# Reading the interface between a minibinder and a KaiB domain protein

The target is a bacterial KaiB domain-containing protein: MDETPRRTYVLRLYVTGTTARSVHAISNARRICDAHYTDDYELEVIDLYQHPEAAREHQIIAAPTLVKIMPGPIRRIIGDLSDEPRALEALGIVQRKSTNRTGKDD

The starting design is a minibinder of 91 residues: GFYWGGFEARARNGILTLTYGELMYVFLFKNPEQAEIAYDFAIEVMKDASEKKRLRAFKKVIKKLWEAQDLPLKEFKKAIKKAKKELLKEQ

The predicted pose of the binder on its target:
Amino acid sequence: MDETPRRTYVLRLYVTGTTARSVHAISNARRICDAHYTDDYELEVIDLYQHPEAAREHQIIAAPTLVKIMPGPIRRIIGDLSDEPRALEALGIVQRKSTNRTGKDD
Amino acid sequence: GFYWGGFEARARNGILTLTYGELMYVFLFKNPEQAEIAYDFAIEVMKDASEKKRLRAFKKVIKKLWEAQDLPLKEFKKAIKKAKKELLKEQ
Repeated sequence: MDETPRRTYVLRLYVTGTTARSVHAISNARRICDAHYTDDYELEVIDLYQHPEAAREHQIIAAPTLVKIMPGPIRRIIGDLSDEPRALEALGIVQRKSTNRTGKDD
Repeated sequence: GFYWGGFEARARNGILTLTYGELMYVFLFKNPEQAEIAYDFAIEVMKDASEKKRLRAFKKVIKKLWEAQDLPLKEFKKAIKKAKKELLKEQ
């Protein structure tokens, strides 16, 4: 019973110290989660400078990277999340219904 | 989207999703043209890679895109052209 997730959304943010991108990623991830998941999420921030072995768990190749672990499928969003509209779409929070955008989507 | 040998690529509205097996990586490009360039780059490298080397090729594609992602469009094009030449030569 105690082994089930306590929150619907489980995320992990991998950063590298206090670089500008790391700081922006942390701020942006918290803001997005607070706004769209409210109090129903868990966000763990992992500093790869302090825990380099942690990158292996989710095949982290770049930082900052936000990993949405639950609900699946696992998604690794590269970057500092500064483009919030696209970040929300990548997280599945906002779905675009318009087809007037260009792209290679089949 | 593109689907081949366990590799998948999709580019829409500046969002590039690259998947190999269970590994999924998403890049958020402010300029949609960058996502389209990255899409073509990823497909070309992955189609050239032998089956035994696809995972390595995939991770290298992700790393090259990460290194270039914040460059302005002109410099991004140059970086991706160089990365493509480098990765295809290695394969």

At the centre of the site, the binder's fourth strand pairs with the target strand running from Arg75 to Ile78. On one side, the binder's second helix meets a target loop carrying Gln59, Ile61, Ala62 and Ala63. On the other lies a target helix bearing Arg86, Ala87 and Glu89. The target's tail also reaches the binder, through Lys104 and Asp105.

Every structure and outcome we discuss is computed, and none comes from a measurement. Each variant makes one change to the best design so far, which we call the reference.

## The paired strands and their surroundings

We begin with L28I, on the binder's fourth strand, and computed binding goes up. Leucine rests against target Ile77, Arg86 and Ala87. Isoleucine keeps the last two and trades Ile77 for Asp83, while binder Tyr25 gains a contact with target Ile78. Branching closer to the backbone may suit both the strand and this space. The variant becomes the reference.

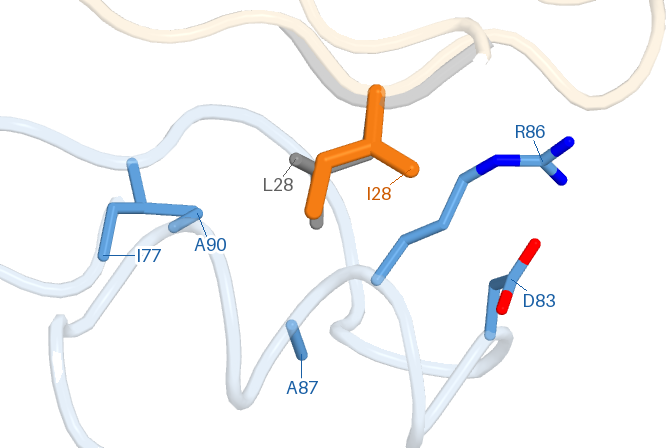
L28I, with the old side chain in gray, the new one in orange, and target Ile77, Asp83, Arg86, Ala87 and Ala90 in blue. Here and below, any dashes link polar atoms that lie close in one sampled model; the text goes by what most predictions agree on, which may be fewer bonds.

M24F, on the same strand, is a far poorer predicted binder. Methionine lies against target Arg75, and its backbone hydrogen-bonds to target Arg76. With phenylalanine the binder cannot be placed reliably, so we have no new contacts to read. A rigid ring may not fit where a flexible chain does.

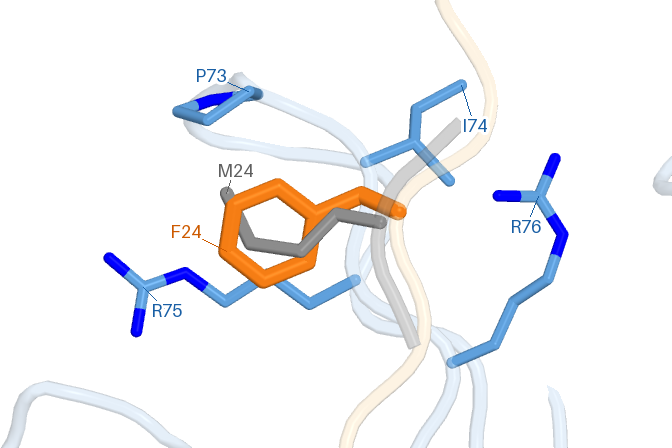
M24F beside target Pro73, Ile74, Arg75 and Arg76.

With N13L, in a binder loop, computed binding goes down sharply. The asparagine's backbone hydrogen-bonds to target Arg86, whereas the variant has no dependable bound structure. Leucine has the same backbone atoms, so the cause may be an altered loop shape, or a greasy group in charged surroundings.

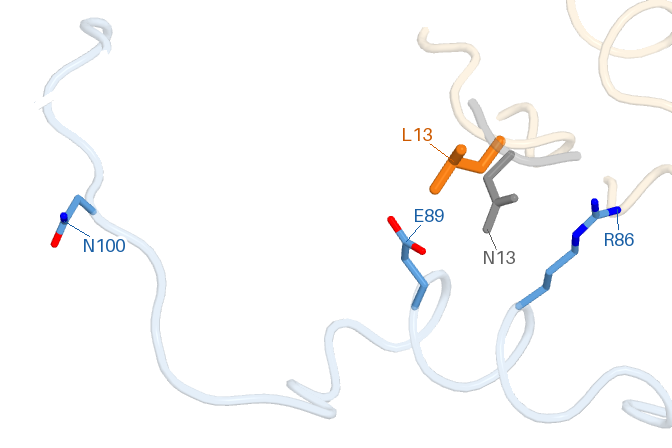
N13L with target Arg86, Glu89 and Asn100.

A11S, on the binder's second strand, is predicted to be deleterious. Alanine touches target Lys104, and with serine the docking becomes uncertain. Perhaps the added hydroxyl sheds water without finding a partner.

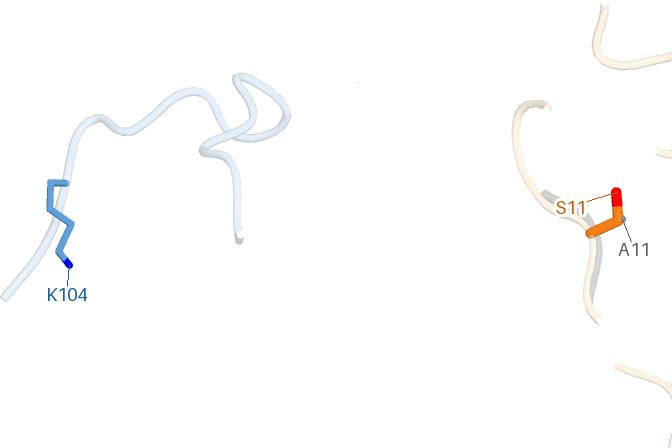
A11S next to target Lys104.

Back on the fourth strand, Y25S sends computed binding far down. Tyrosine hydrogen-bonds to the backbone of target Gln59 and presses against target Ile61, Arg76 and Ile78, bridging loop and strand. Serine is presumably too short for this, and no convincing complex emerges.

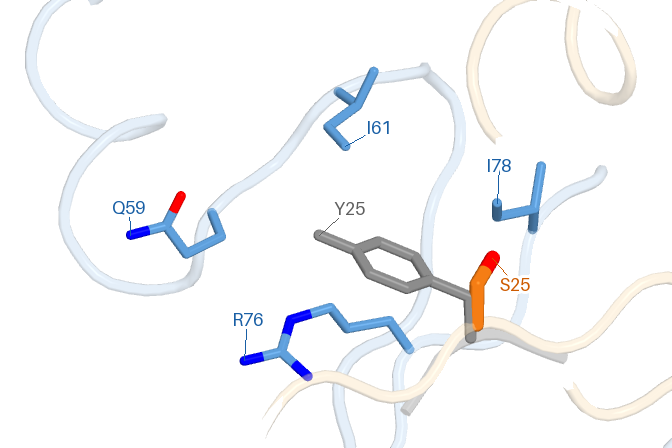
Y25S laid onto the reference's pose, with target Gln59, Ile61, Arg76 and Ile78.

N31S, in the loop after that strand, gives a better predicted binder. Neither side chain holds a steady contact with the target, so local contacts do not explain the result. Elsewhere, binder Gln69 gains a hydrogen bond to the backbone of target Ile78, which may reflect an indirect adjustment. The reference now carries L28I and N31S.

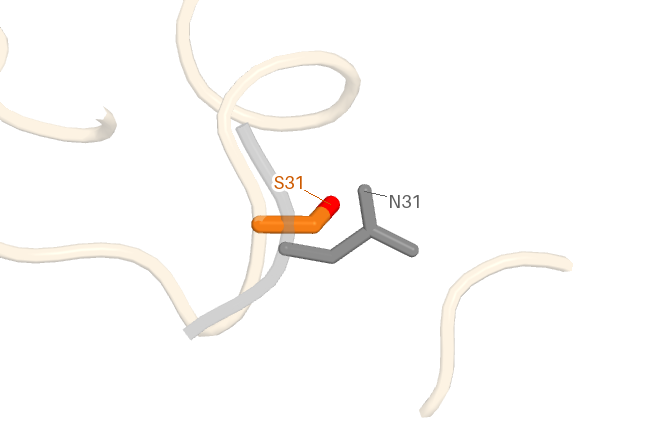
N31S, with no target residue near enough to be drawn.

Returning to binder position 28, I28Y is predicted to be strongly deleterious. Isoleucine nestles against target Asp83, Arg86 and Ala87, while tyrosine leaves the binding mode unresolved. Since leucine and isoleucine are both accommodated, the ring is probably too large.

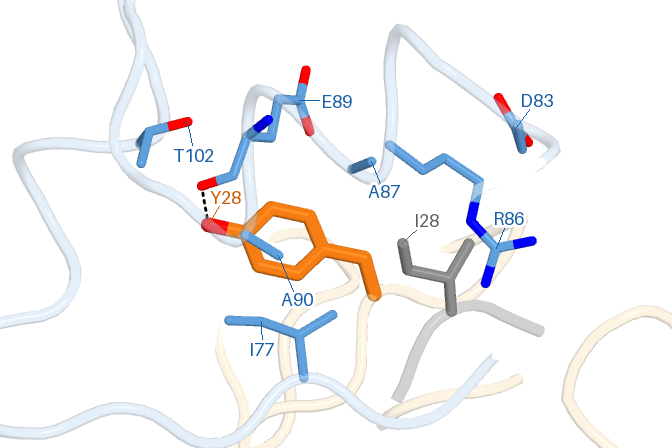
I28Y among target residues including Ile77, Asp83, Arg86 and Ala87.

## Around the target's Ile61 loop and Arg86 helix

Y25A makes a much poorer predicted binder. A methyl group replaces the ring that reaches target Gln59, Ile61, Arg76 and Ile78, and the binder's placement is again doubtful. Alanine fares like serine, which points to the missing tyrosine more than to the polarity of its replacement.

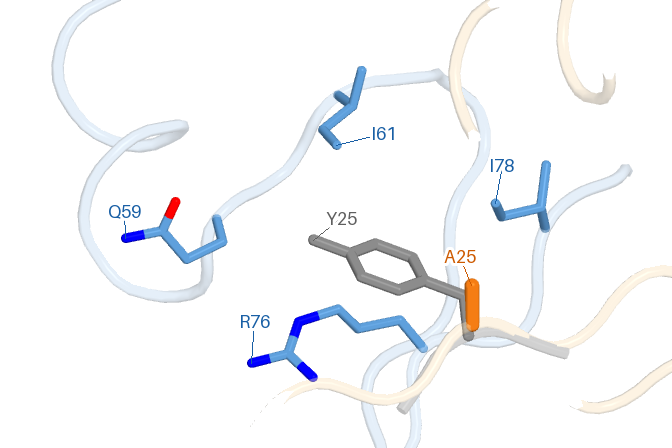
Y25A laid onto the reference's pose, beside target Gln59, Ile61, Arg76 and Ile78.

In the binder's second helix we have I62Y, and computed binding drops steeply. Isoleucine makes a hydrophobic contact with target Ile61, but the tyrosine variant yields no trustworthy arrangement. Crowding against the target loop is a plausible reason.

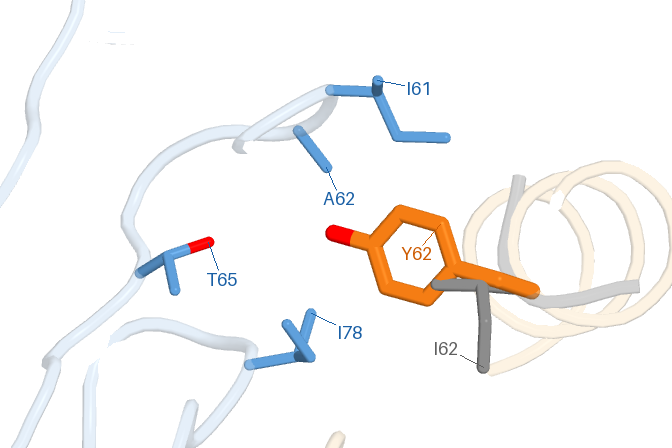
I62Y facing target Ile61, Ala62, Thr65 and Ile78.

N13L comes up again, now with Ser31 present, and is once more a far poorer predicted binder. In this reference, the asparagine side chain hydrogen-bonds to target Arg86 and Glu89, in addition to the backbone bond to Arg86. Leucine's side chain can make no such bonds, which may help explain why the complex is ill defined.

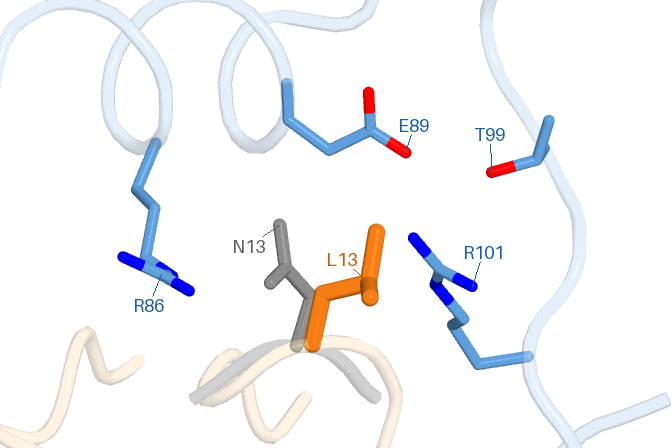
N13L with target Arg86, Glu89, Thr99 and Arg101.

For Y25V, the predicted effect is severely deleterious. Valine is hydrophobic and well suited to strands, yet gives no reliable complex. All three replacements lack tyrosine's span from target Gln59 to Ile78, although they cannot tell us whether the ring or its hydroxyl matters more.

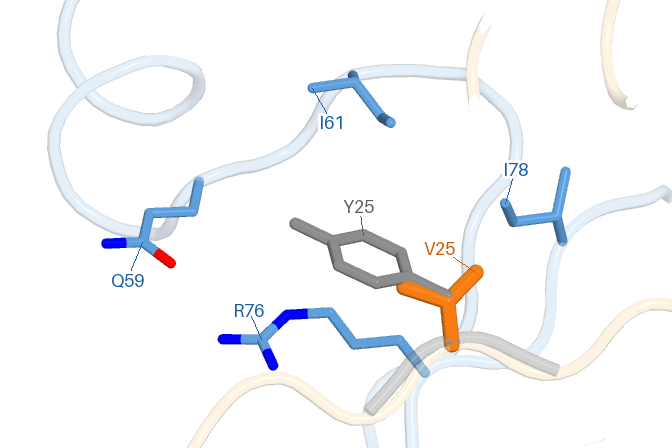
Y25V with target Gln59, Ile61, Arg76 and Ile78.

K59T, in the second helix, takes computed binding down a long way. Binder Lys59 hydrogen-bonds to target Gln59 and leans on target Ile61, a double role that suits a long hydrocarbon stem with a polar tip. With threonine the binder's position is uncertain. Its shorter reach, or its weaker taste for helices, could be responsible.

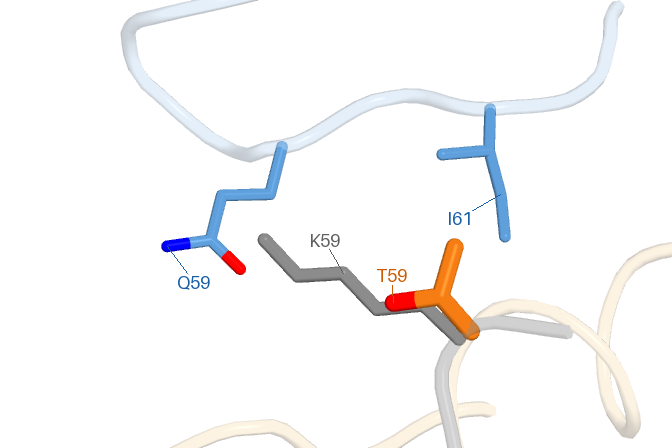
K59T opposite target Gln59 and Ile61.

Further along that helix, W66M is a poorer predicted binder. Tryptophan covers target Ala62 and Ile78 and hydrogen-bonds to the backbone of target Ala63. Methionine touches all three, and binder Ile28 gains a contact with target Ala90, but the hydrogen bond is gone. The added contacts apparently do not make up for losing that bond and the broad ring.

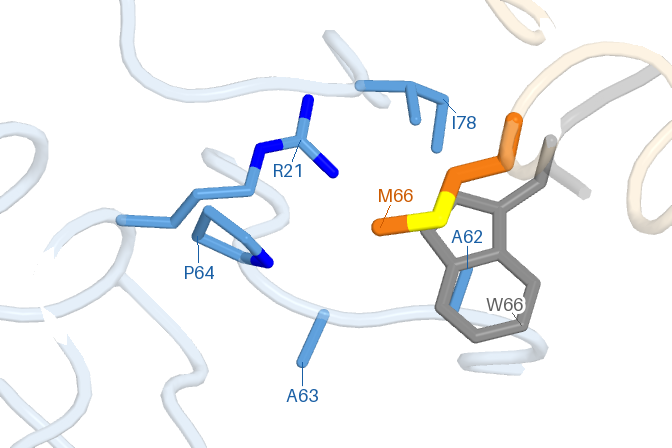
W66M with target Arg21, Ala62, Ala63, Pro64 and Ile78.

## The target's Ile78 and its tail

With F27L, on the fourth strand, computed binding goes up by a large margin. Both side chains sit against target Ile78. Binder Asn13 loses its side-chain hydrogen bond to target Arg86, and binder Met24 loses a hydrogen bond to target Arg76, though their backbone pairing remains. The contacts therefore do not explain the gain; the smaller leucine may simply fit more comfortably. F27L joins the reference.

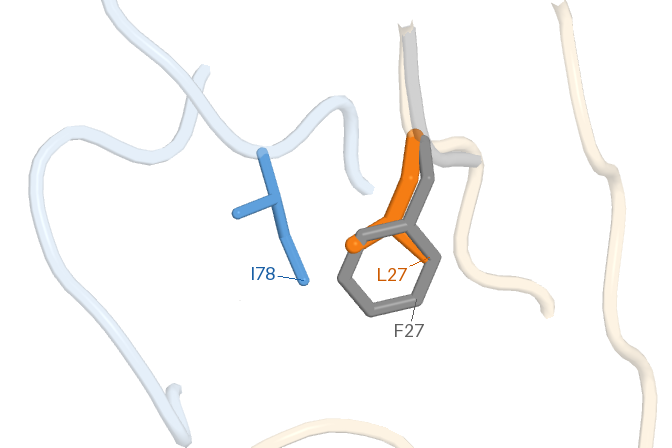
F27L beside target Ile78.

R12E, on the second strand, is predicted to be roughly neutral. Arginine lies against target Asp105, forms a salt bridge with it, and hydrogen-bonds to the backbone of target Lys97. Glutamate only grazes target Arg96. That a charge reversal matters so little suggests these tail contacts are worth little, perhaps because they are mobile and exposed. The reference keeps Arg12.

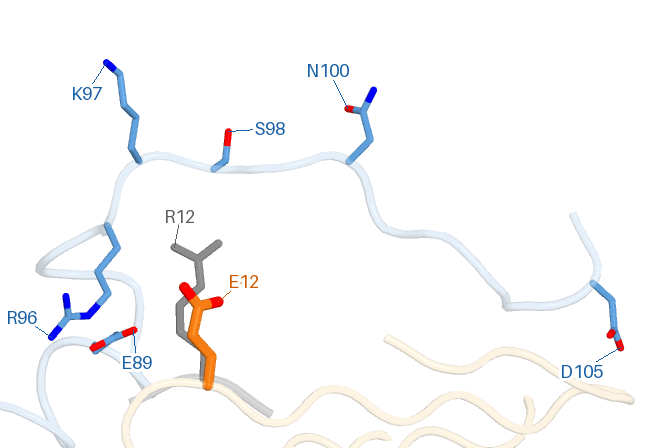
R12E with target residues including Arg96, Lys97 and Asp105.

R12K leaves computed binding about where it is. Lysine preserves the positive charge but gives up arginine's bonds, merely brushing target Thr102, Gly103, Asp105 and Asp106. As with glutamate, the salt bridge appears dispensable, and the reference is unchanged.

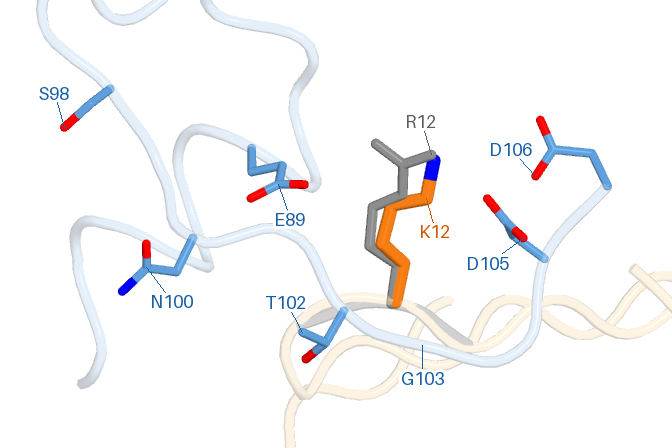
R12K with target residues including Thr102, Gly103, Asp105 and Asp106.

## The interface as a whole

The best design of the series carries F27L, L28I and N31S, and is a far better predicted binder than the start, with a confidently modelled interface.

Its sequence is: GFYWGGFEARARNGILTLTYGELMYVLIFKSPEQAEIAYDFAIEVMKDASEKKRLRAFKKVIKKLWEAQDLPLKEFKKAIKKAKKELLKEQ

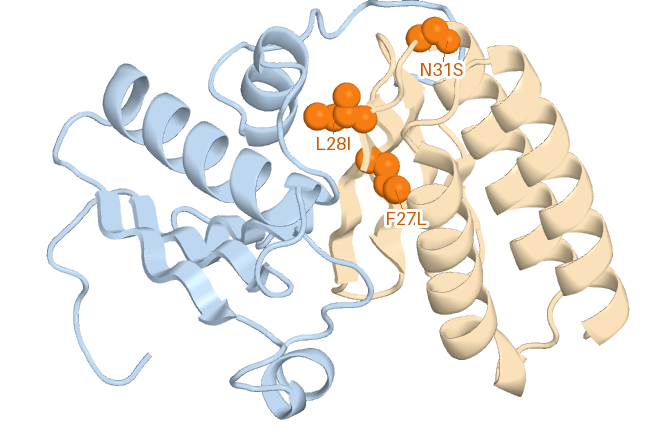
The final complex, with the target in pale blue, the binder in pale orange, and the side chains from F27L, L28I and N31S as orange spheres.

So what does this target want? The predictions favor a binder strand that pairs with target Arg76 and Ile78 through the backbones of binder Met24 and Val26. Along it, they favor flexible methionine at 24, tyrosine at 25 to bridge the target's loop and strand, leucine at 27 against target Ile78, and isoleucine at 28 beside the target helix.

Facing the target's Ile61 loop, the preferred binder residues are long, polar-tipped Lys59, compact hydrophobic Ile62, and Trp66 with its hydrogen-bonding ring. Elsewhere the predictions favor polar Asn13 near target Arg86 and Glu89, small Ala11 by the tail, and Ser31 away from direct contact. Binder position 12 tolerates either charge.

The changes they warn against are the aromatic ones tried at binder positions 24, 28 and 62, shorter side chains at 25 and 59, methionine at 66, leucine at 13 and serine at 11. Throughout, computed binding seems to depend more on how well a side chain fits than on how many contacts it makes.